The target is 2-aminoadipate transaminase from Burkholderia: MFEDNLARMTRTIEACFPPGTKVSRPAGGFVLWLELPKRFDSRALFDAALEQGICFAPGDIFSASRRFRHCLRLSAGHVWNEHIEDGVRCLGRLAQAQLAR

The starting design is a 92-residue minibinder: SRIDFFDIKDLEEALKKLEKIKKLVKEGASEEELFEAAKAAAKVLMGDDDGEIAAEAAKEFVEKVMNGDPEEYLEKHYKKVLEYYEKIKASQ

Structure prediction before any mutation:
């Protein structure tokens, strides 16, 4: 069940997030760690996504510095469905819009 | 409808762990003790059981604490996490 969710979420991220996005799965966890191009701002994505009713963990929360500002974490513990997939696609569109500026 | 890829309880846990680390700093904990406490906290928050990313975060934290003002650095981090927590609460 959870392995299928991780695979589906990874495929959706790869299809929808900006080129250069790196996806990893920390060992033993049900989360995905995303590293976007260095100029990416996870704080700005967090604010834009929340306006769309989508909440994720911006990398910015993991340090007082800007060390992880271009990163983010997505929980993958959901039962996969069209609603969750649409959420990931929306995040990808918002990330691409930020980088296209 | 709302989609949550992040549990707000993880932020509550992070705030508690930052308070505990602040206490360790005031008590004069060693660099190694601070690293292990910071790594343990980061492993939980990041979901990084392997600890590779958490160790990276903990290493940066200890470097900033040892080479700067530890209370200022911790307060900055605490306020940042609290700001995100309040934004999520307000959105519900």
């Amino acid at each position: 069940m959870f392995e299928d969710n991780l695979a589906r979420m990874t495929r959706t991220i790869e299809a929808c997030f900006p080129p250069g996005t790196k996806v990893s799965r920390p060992a033993g966890g049900f989360v995905l760690w995303l590293e976007l191009p260095k100029r990416f701002d996870s704080r700005a994505l967090f604010d834009a996504a929340l306006e769309q009713g989508i909440c994720f963990a911006p990398g910015d929360i993991f340090s007082a510095s800007r060390r992880f500002r271009h990163c983010l974490r997505l929980s993958a513990g959901h039962v996969w469905n069209e609603h969750i997939e649409d959420g990931v696609r929306c995040l990808g569109r918002l990330a691409q819009a930020q980088l296209a500026r | 409808s709302r989609i949550d890829f992040f549990d707000i309880k993880d932020l509550e846990e992070a705030l508690k762990k930052l308070e505990k680390i602040k206490k360790l700093v005031k008590e004069g904990a060693s660099e190694e003790e601070l690293f292990e406490a910071a790594k343990a906290a980061a492993k939980v928050l990041m979901g990084d059981d392997d600890g590779e990313i958490a160790a990276e975060a903990a290493k940066e934290f200890v470097e900033k604490v040892m080479n700067g003002d530890p209370e200022e650095y911790l307060e900055k981090h605490y306020k940042k996490v609290l700001e995100y927590y309040e934004k999520i609460k307000a959105s519900q």

The binder's N-terminal loop runs along target residues Gly53 to Ala57, with binder Phe5 in a largely hydrophobic pocket. Binder helices 2 and 3 cover the target's Trp33, Phe62 and Phe68, while helix 4 follows the target's Asp60 to Ser65 and reaches its Phe46. Every structure and outcome here reflects how a prediction model sees the interface, and none is a laboratory measurement. Each candidate is compared with the baseline, the best design up to that point.

## Candidate 1: F6L

Binder Phe6, in the N-terminal loop, rests against target Cys55, Phe56, Ala57, Ile61 and Arg73. With leucine there, the candidate scores level with the baseline and is not kept. Leu6 still meets target Cys55 to Ala57, suggesting that the ring's longer reach is dispensable.

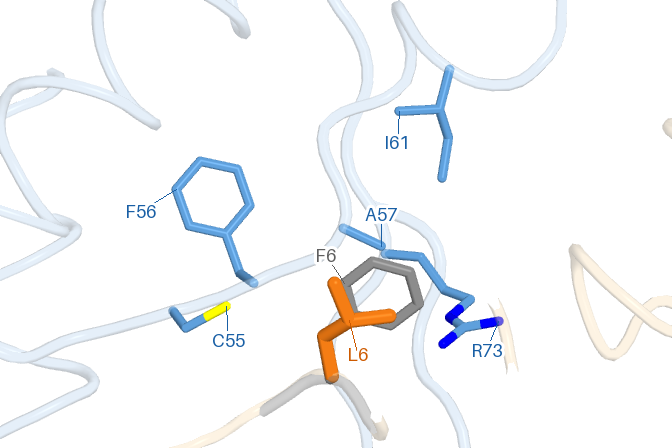
F6L, with the old side chain in gray, the new one in orange, and target Cys55, Phe56, Ala57, Ile61 and Arg73 in blue. Each close-up shows one of several predicted models, with close polar atoms joined by dashes; the discussion ignores those that don't recur across predictions.

## Candidate 2: D49E

Binder Asp49, between helices 2 and 3, hydrogen-bonds backbone to backbone with target Ala27 and touches Gly28. Glutamate scores about the same, so aspartate stays. Glu49 retains only the Gly28 contact, so the backbone bond seems to count for little.

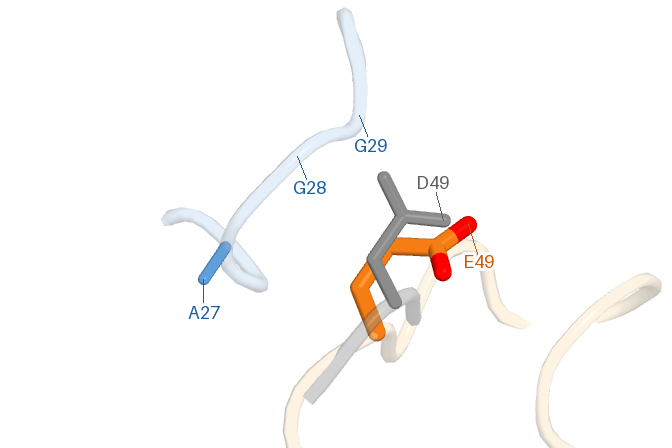
D49E beside target Ala27, Gly28 and Gly29.

## Candidate 3: Y84W

On binder helix 4, Tyr84 lies among target Arg43, Phe46, Pro58, Asp60 and Ile61, and hydrogen-bonds to Asp60. Tryptophan scores below the baseline. It finds a hydrogen bond to the target's Phe56 backbone but leaves Arg43 and Asp60, and binder Phe6 loses some packing. The larger ring probably sacrifices a useful polar contact and may crowd its neighbours.

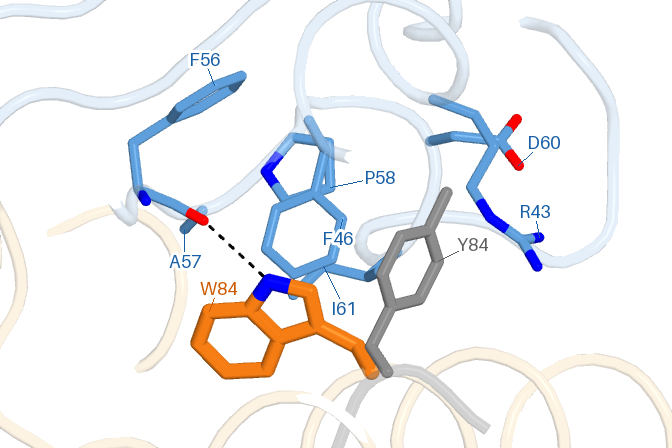
Y84W among target Arg43, Phe46, Phe56, Pro58, Asp60 and Ile61.

## Candidate 4: H77Q

Binder His77, also on helix 4, hydrogen-bonds to the backbone of target Ile61 and touches Ser63 and Ala64. The glutamine candidate scores above the baseline and takes its place. Gln77 keeps the Ile61 bond and adds one to the Ala64 backbone, which binder Lys80 releases. A flexible amide that both donates and accepts hydrogen bonds may fit this stretch of backbone better than a rigid ring.

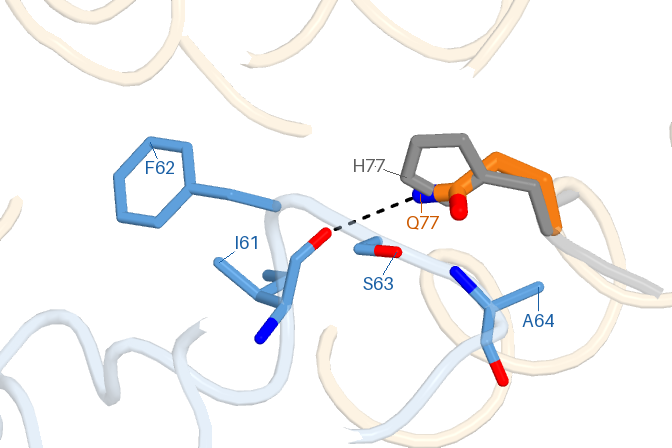
H77Q alongside target Ile61, Phe62, Ser63 and Ala64.

## Candidate 5: R2F

In the new baseline, binder Arg2 only grazes target Leu50, Gly53, Cys55 and His83. Replacing it with phenylalanine gives a candidate that scores lower. The ring settles against Leu50, Gly53 and Cys55, but binder helix 3 loses packing against target Arg67 and Phe68. That distant loss may outweigh the local gain.

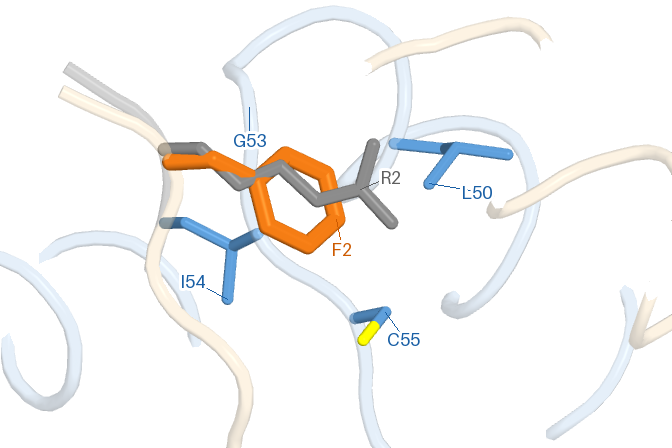
R2F near target Leu50, Gly53, Ile54 and Cys55.

## Candidate 6: A57W

Binder Ala57 presents its methyl group from helix 3 to target Phe68. With tryptophan, the design falls below the baseline. Trp57 touches target Phe62 as well as Phe68 and hydrogen-bonds to the Phe62 backbone, but neighbouring binder Glu56 loses its packing against target Arg67 and Phe68. The bulk probably disturbs an already close fit.

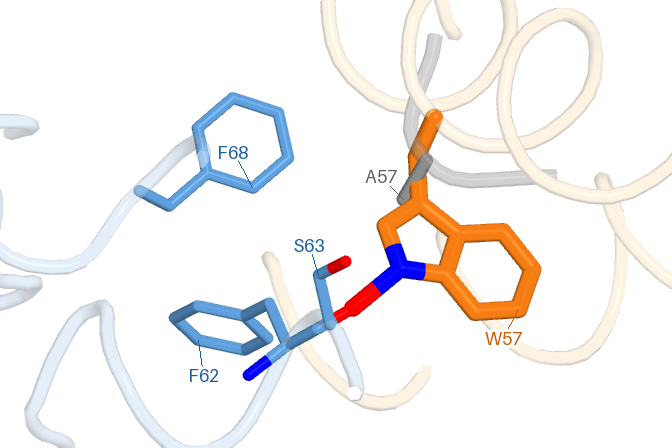
A57W with target Phe62, Ser63 and Phe68.

## Candidate 7: K80Y

Binder Lys80, on helix 4, forms a salt bridge with target Asp60 and hydrogen-bonds to the backbone of Asp60 and Ser63. Tyrosine scores far below the baseline. It trades these contacts for a hydrogen bond to target Arg43 and packing against Arg43 and Ile61. A neutral ring seems a poor substitute for an ammonium group among carboxylate and carbonyl oxygens.

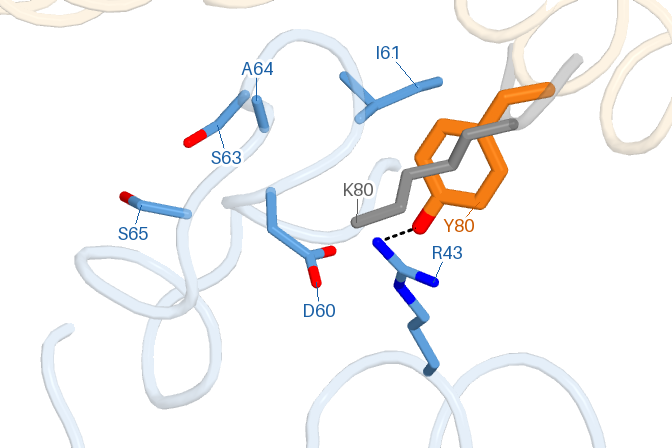
K80Y with target Arg43, Asp60, Ile61 and Ser63.

## Candidate 8: I88V

Near the end of helix 4, binder Ile88 sits against target Phe46 and Cys55. Valine scores above the baseline and is carried forward with H77Q. It touches the same residues, while packing shifts elsewhere: binder Ile3 gains target Ile84, binder Leu45 gains target Ile61, and binder Phe5 exchanges target Val88 for Ser75. The smaller side chain may let the binder settle better, though its own contacts do not explain the gain.

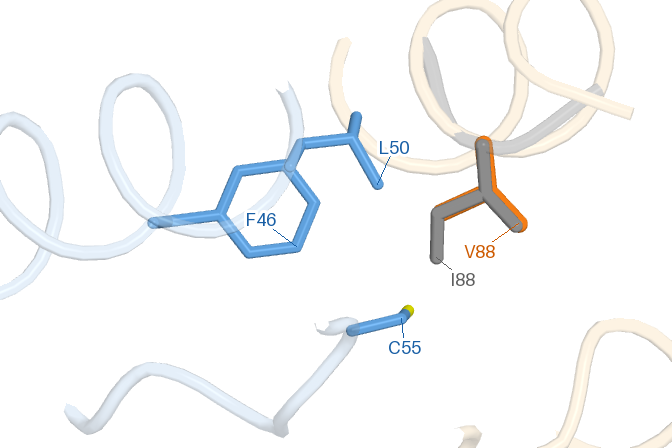
I88V beside target Phe46, Leu50 and Cys55.

## Candidate 9: E56V

Binder Glu56, on helix 3, lies against target Arg67 and Phe68 and forms a salt bridge with the arginine. The valine candidate comes in below the baseline. Val56 touches both residues but cannot pair with the charge, which points to the salt bridge as the useful feature.

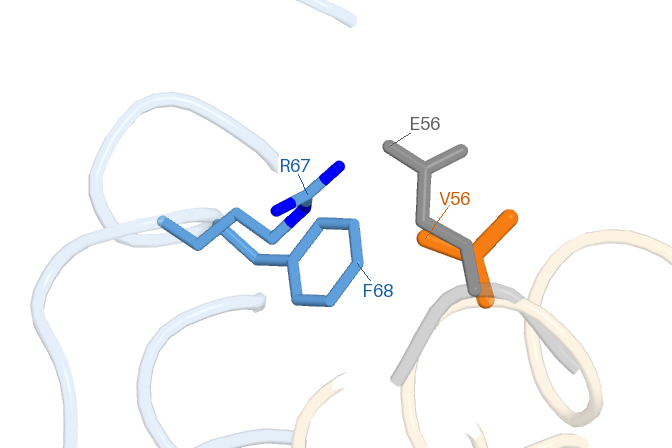
E56V facing target Arg67 and Phe68.

## Candidate 10: F6I

Binder Phe6 now contacts target Cys55, Phe56, Ala57 and Ile61. Isoleucine drops the design far below the baseline. Ile6 keeps the same partners that leucine did without penalty on an earlier baseline, so losing the ring is an unlikely explanation. Branching at the beta carbon may instead distort the loop, where binder Ser1 and Phe5 lose backbone hydrogen bonds to target His83 and Arg73, respectively.

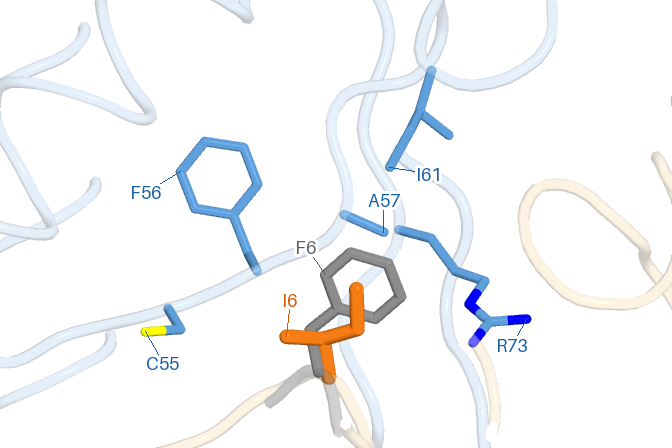
F6I against target Cys55, Phe56, Ala57 and Ile61.

## Candidate 11: I3N

Binder Ile3 pairs its backbone with target Gly53 and Cys55 and leans on His83 and Ile84. Asparagine scores on a par with the baseline, which stays unchanged. Asn3 merely brushes target Cys55, and the contacts do not explain why so much can be lost at no apparent cost.

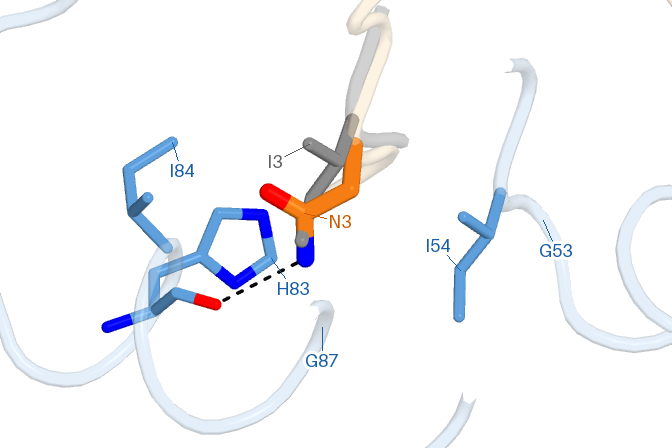
I3N near target Gly53, Ile54, His83 and Ile84.

## Candidate 12: E56G

Glycine replaces binder Glu56, the partner of target Arg67 and Phe68. This candidate scores far below the baseline. Gly56 hardly reaches Arg67, so the packing that valine preserved is gone along with the salt bridge. Glycine may also destabilize helix 3.

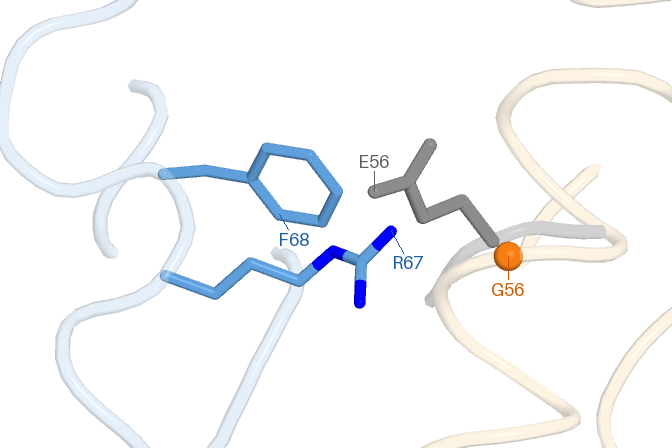
E56G opposite target Arg67 and Phe68.

## Candidate 13: D4E

Binder Asp4 uses its backbone to hydrogen-bond with target His78. Glutamate makes no clear difference and is not adopted. The bond persists, as one would expect of a contact that does not involve the binder's side chain.

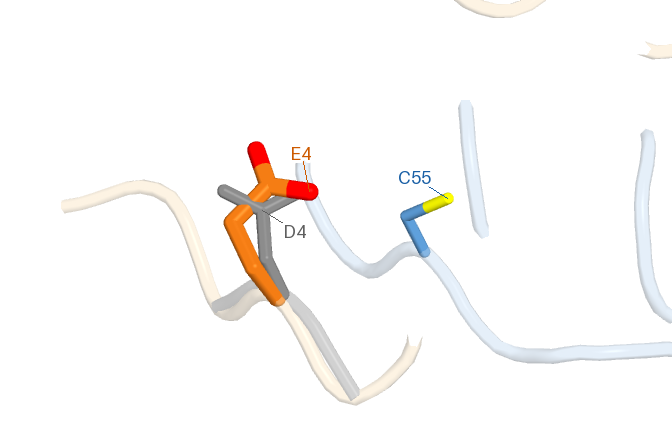
D4E beside target Cys55.

## Candidate 14: E60Q

From helix 3, binder Glu60 hydrogen-bonds to target Ser63 and Ser65 and touches Arg67. Its amide counterpart scores below the baseline. Gln60 keeps all these contacts, so the likely difference is charge: a carboxylate accepts hydrogen bonds more strongly and complements the nearby arginine.

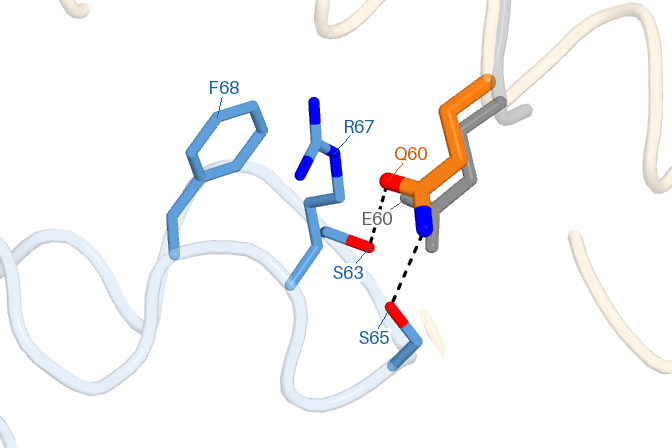
E60Q with target Ser63, Ser65, Arg67 and Phe68.

## Candidate 15: Y84F

This replacement removes the hydroxyl from binder Tyr84, which hydrogen-bonds to target Asp60. The result scores far below the baseline. Phe84 stays against target Phe46, Pro58 and Ile61 but loses Asp60 and Arg43. Tryptophan loses the same partners, which argues that the hydroxyl, placed as tyrosine places it, is central here.

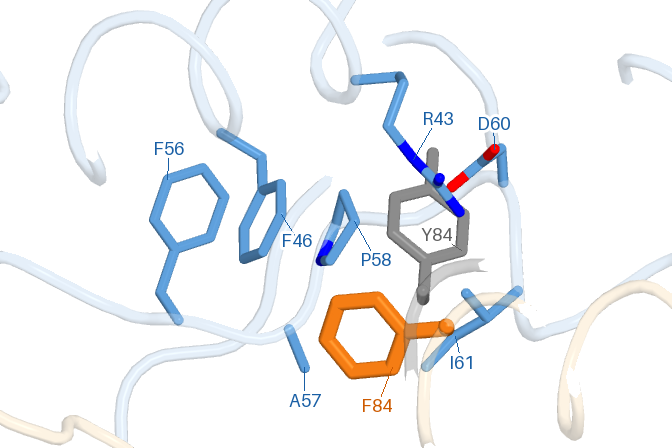
Y84F among target Arg43, Phe46, Pro58, Asp60 and Ile61.

## Candidate 16: K80I

In this baseline, binder Lys80 pairs with the charge of target Asp60 and bonds to the backbone of Asp60, Ser63 and Ser65. With isoleucine, the candidate lands far below the baseline. Ile80 touches target Asp60 and Ala64 but makes no polar bonds. As with tyrosine, packing apparently cannot replace the lysine's network.

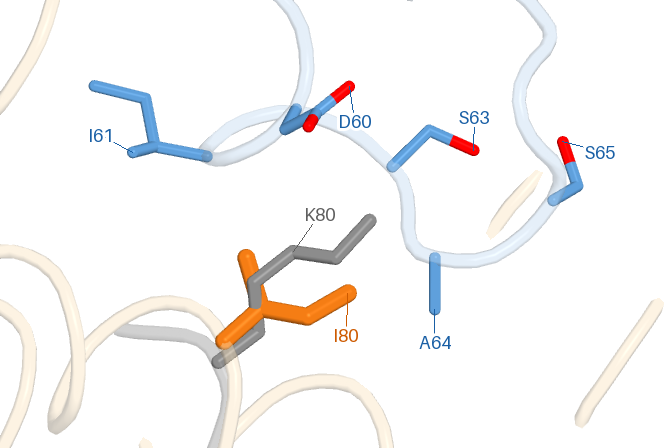
K80I alongside target Asp60, Ser63, Ala64 and Ser65.

## Candidate 17: K87V

Binder Lys87, on helix 4, lies against target Phe46 and forms a salt bridge with Asp47, close to the like charge of Arg43. Valine scores below the baseline. It keeps only the Phe46 contact, suggesting that the salt bridge is worth more than relief from the repulsion.

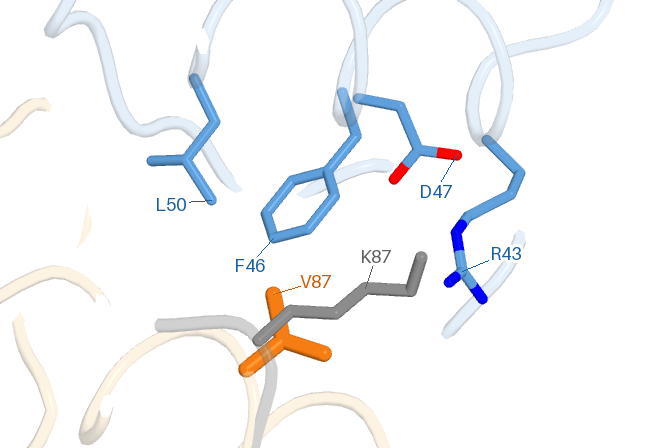
K87V near target Arg43, Phe46 and Asp47.

## Candidate 18: I53W

Binder Ile53, on helix 3, rests on target Trp33. The tryptophan replacement scores lower than the baseline. Trp53 additionally reaches target Phe68, but binder Met46 loses packing against target Pro26 and Arg73. The large ring may gain its contact by displacing a neighbour.

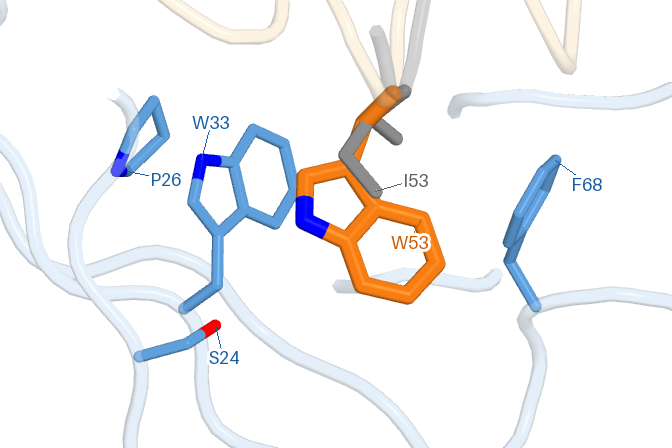
I53W with target Pro26, Trp33 and Phe68.

## Candidate 19: S1T

The backbone of binder Ser1 hydrogen-bonds to target His83. Threonine scores about even with the baseline, so serine remains. Thr1 makes the same bond, and its extra methyl group appears to add nothing.

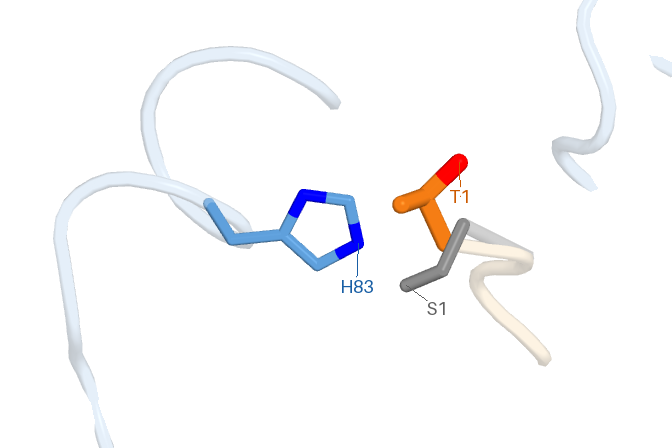
S1T beside target His83.

## The final design and what the target wants

The best design is H77Q+I88V, which scores far above the start and has a confidently predicted interface.

Its sequence is: SRIDFFDIKDLEEALKKLEKIKKLVKEGASEEELFEAAKAAAKVLMGDDDGEIAAEAAKEFVEKVMNGDPEEYLEKQYKKVLEYYEKVKASQ

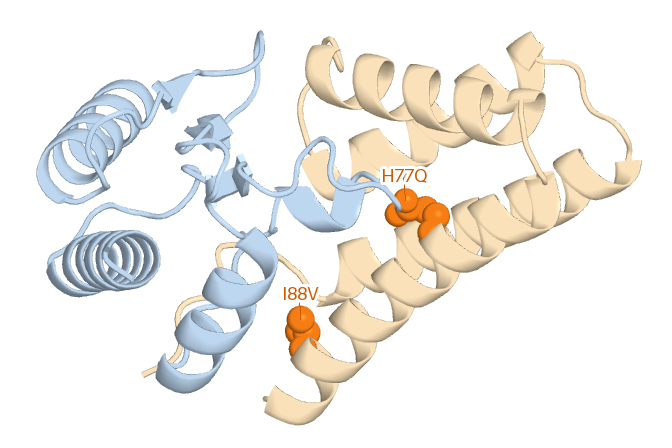
The final complex, with the target in pale blue, the binder in pale orange, and the changed side chains, Gln77 and Val88, as orange spheres.

Above all, the predictions favor polar groups matched to the target's Asp60 to Ser65 segment. Binder Lys80 supplies a positive charge and Tyr84 a hydroxyl for target Asp60, while binder Gln77 offers an amide to the segment's backbone. Around this centre they favor complementary charges: binder Glu56 and Glu60 near target Arg67, and binder Lys87 opposite target Asp47. Every replacement that removes one of these charges scores lower.

At hydrophobic positions, the predictions favor fit over bulk. On the binder, valine is preferred to isoleucine at 88, and Ile53 and Ala57 are preferred to tryptophan. Position 6 accepts phenylalanine or leucine, but fares badly with beta-branched isoleucine. Binder Phe5, Leu45 and Met46 cover hydrophobic target surface in the model, though no replacement tests them, and binder positions 1, 3, 4 and 49 tolerate the changes tried.

For predicted binding, the things to avoid are exchanging a salt bridge or the Tyr84 hydrogen bond for packing alone, putting glycine at binder position 56, and adding large aromatic rings whose new contacts come at the expense of existing ones.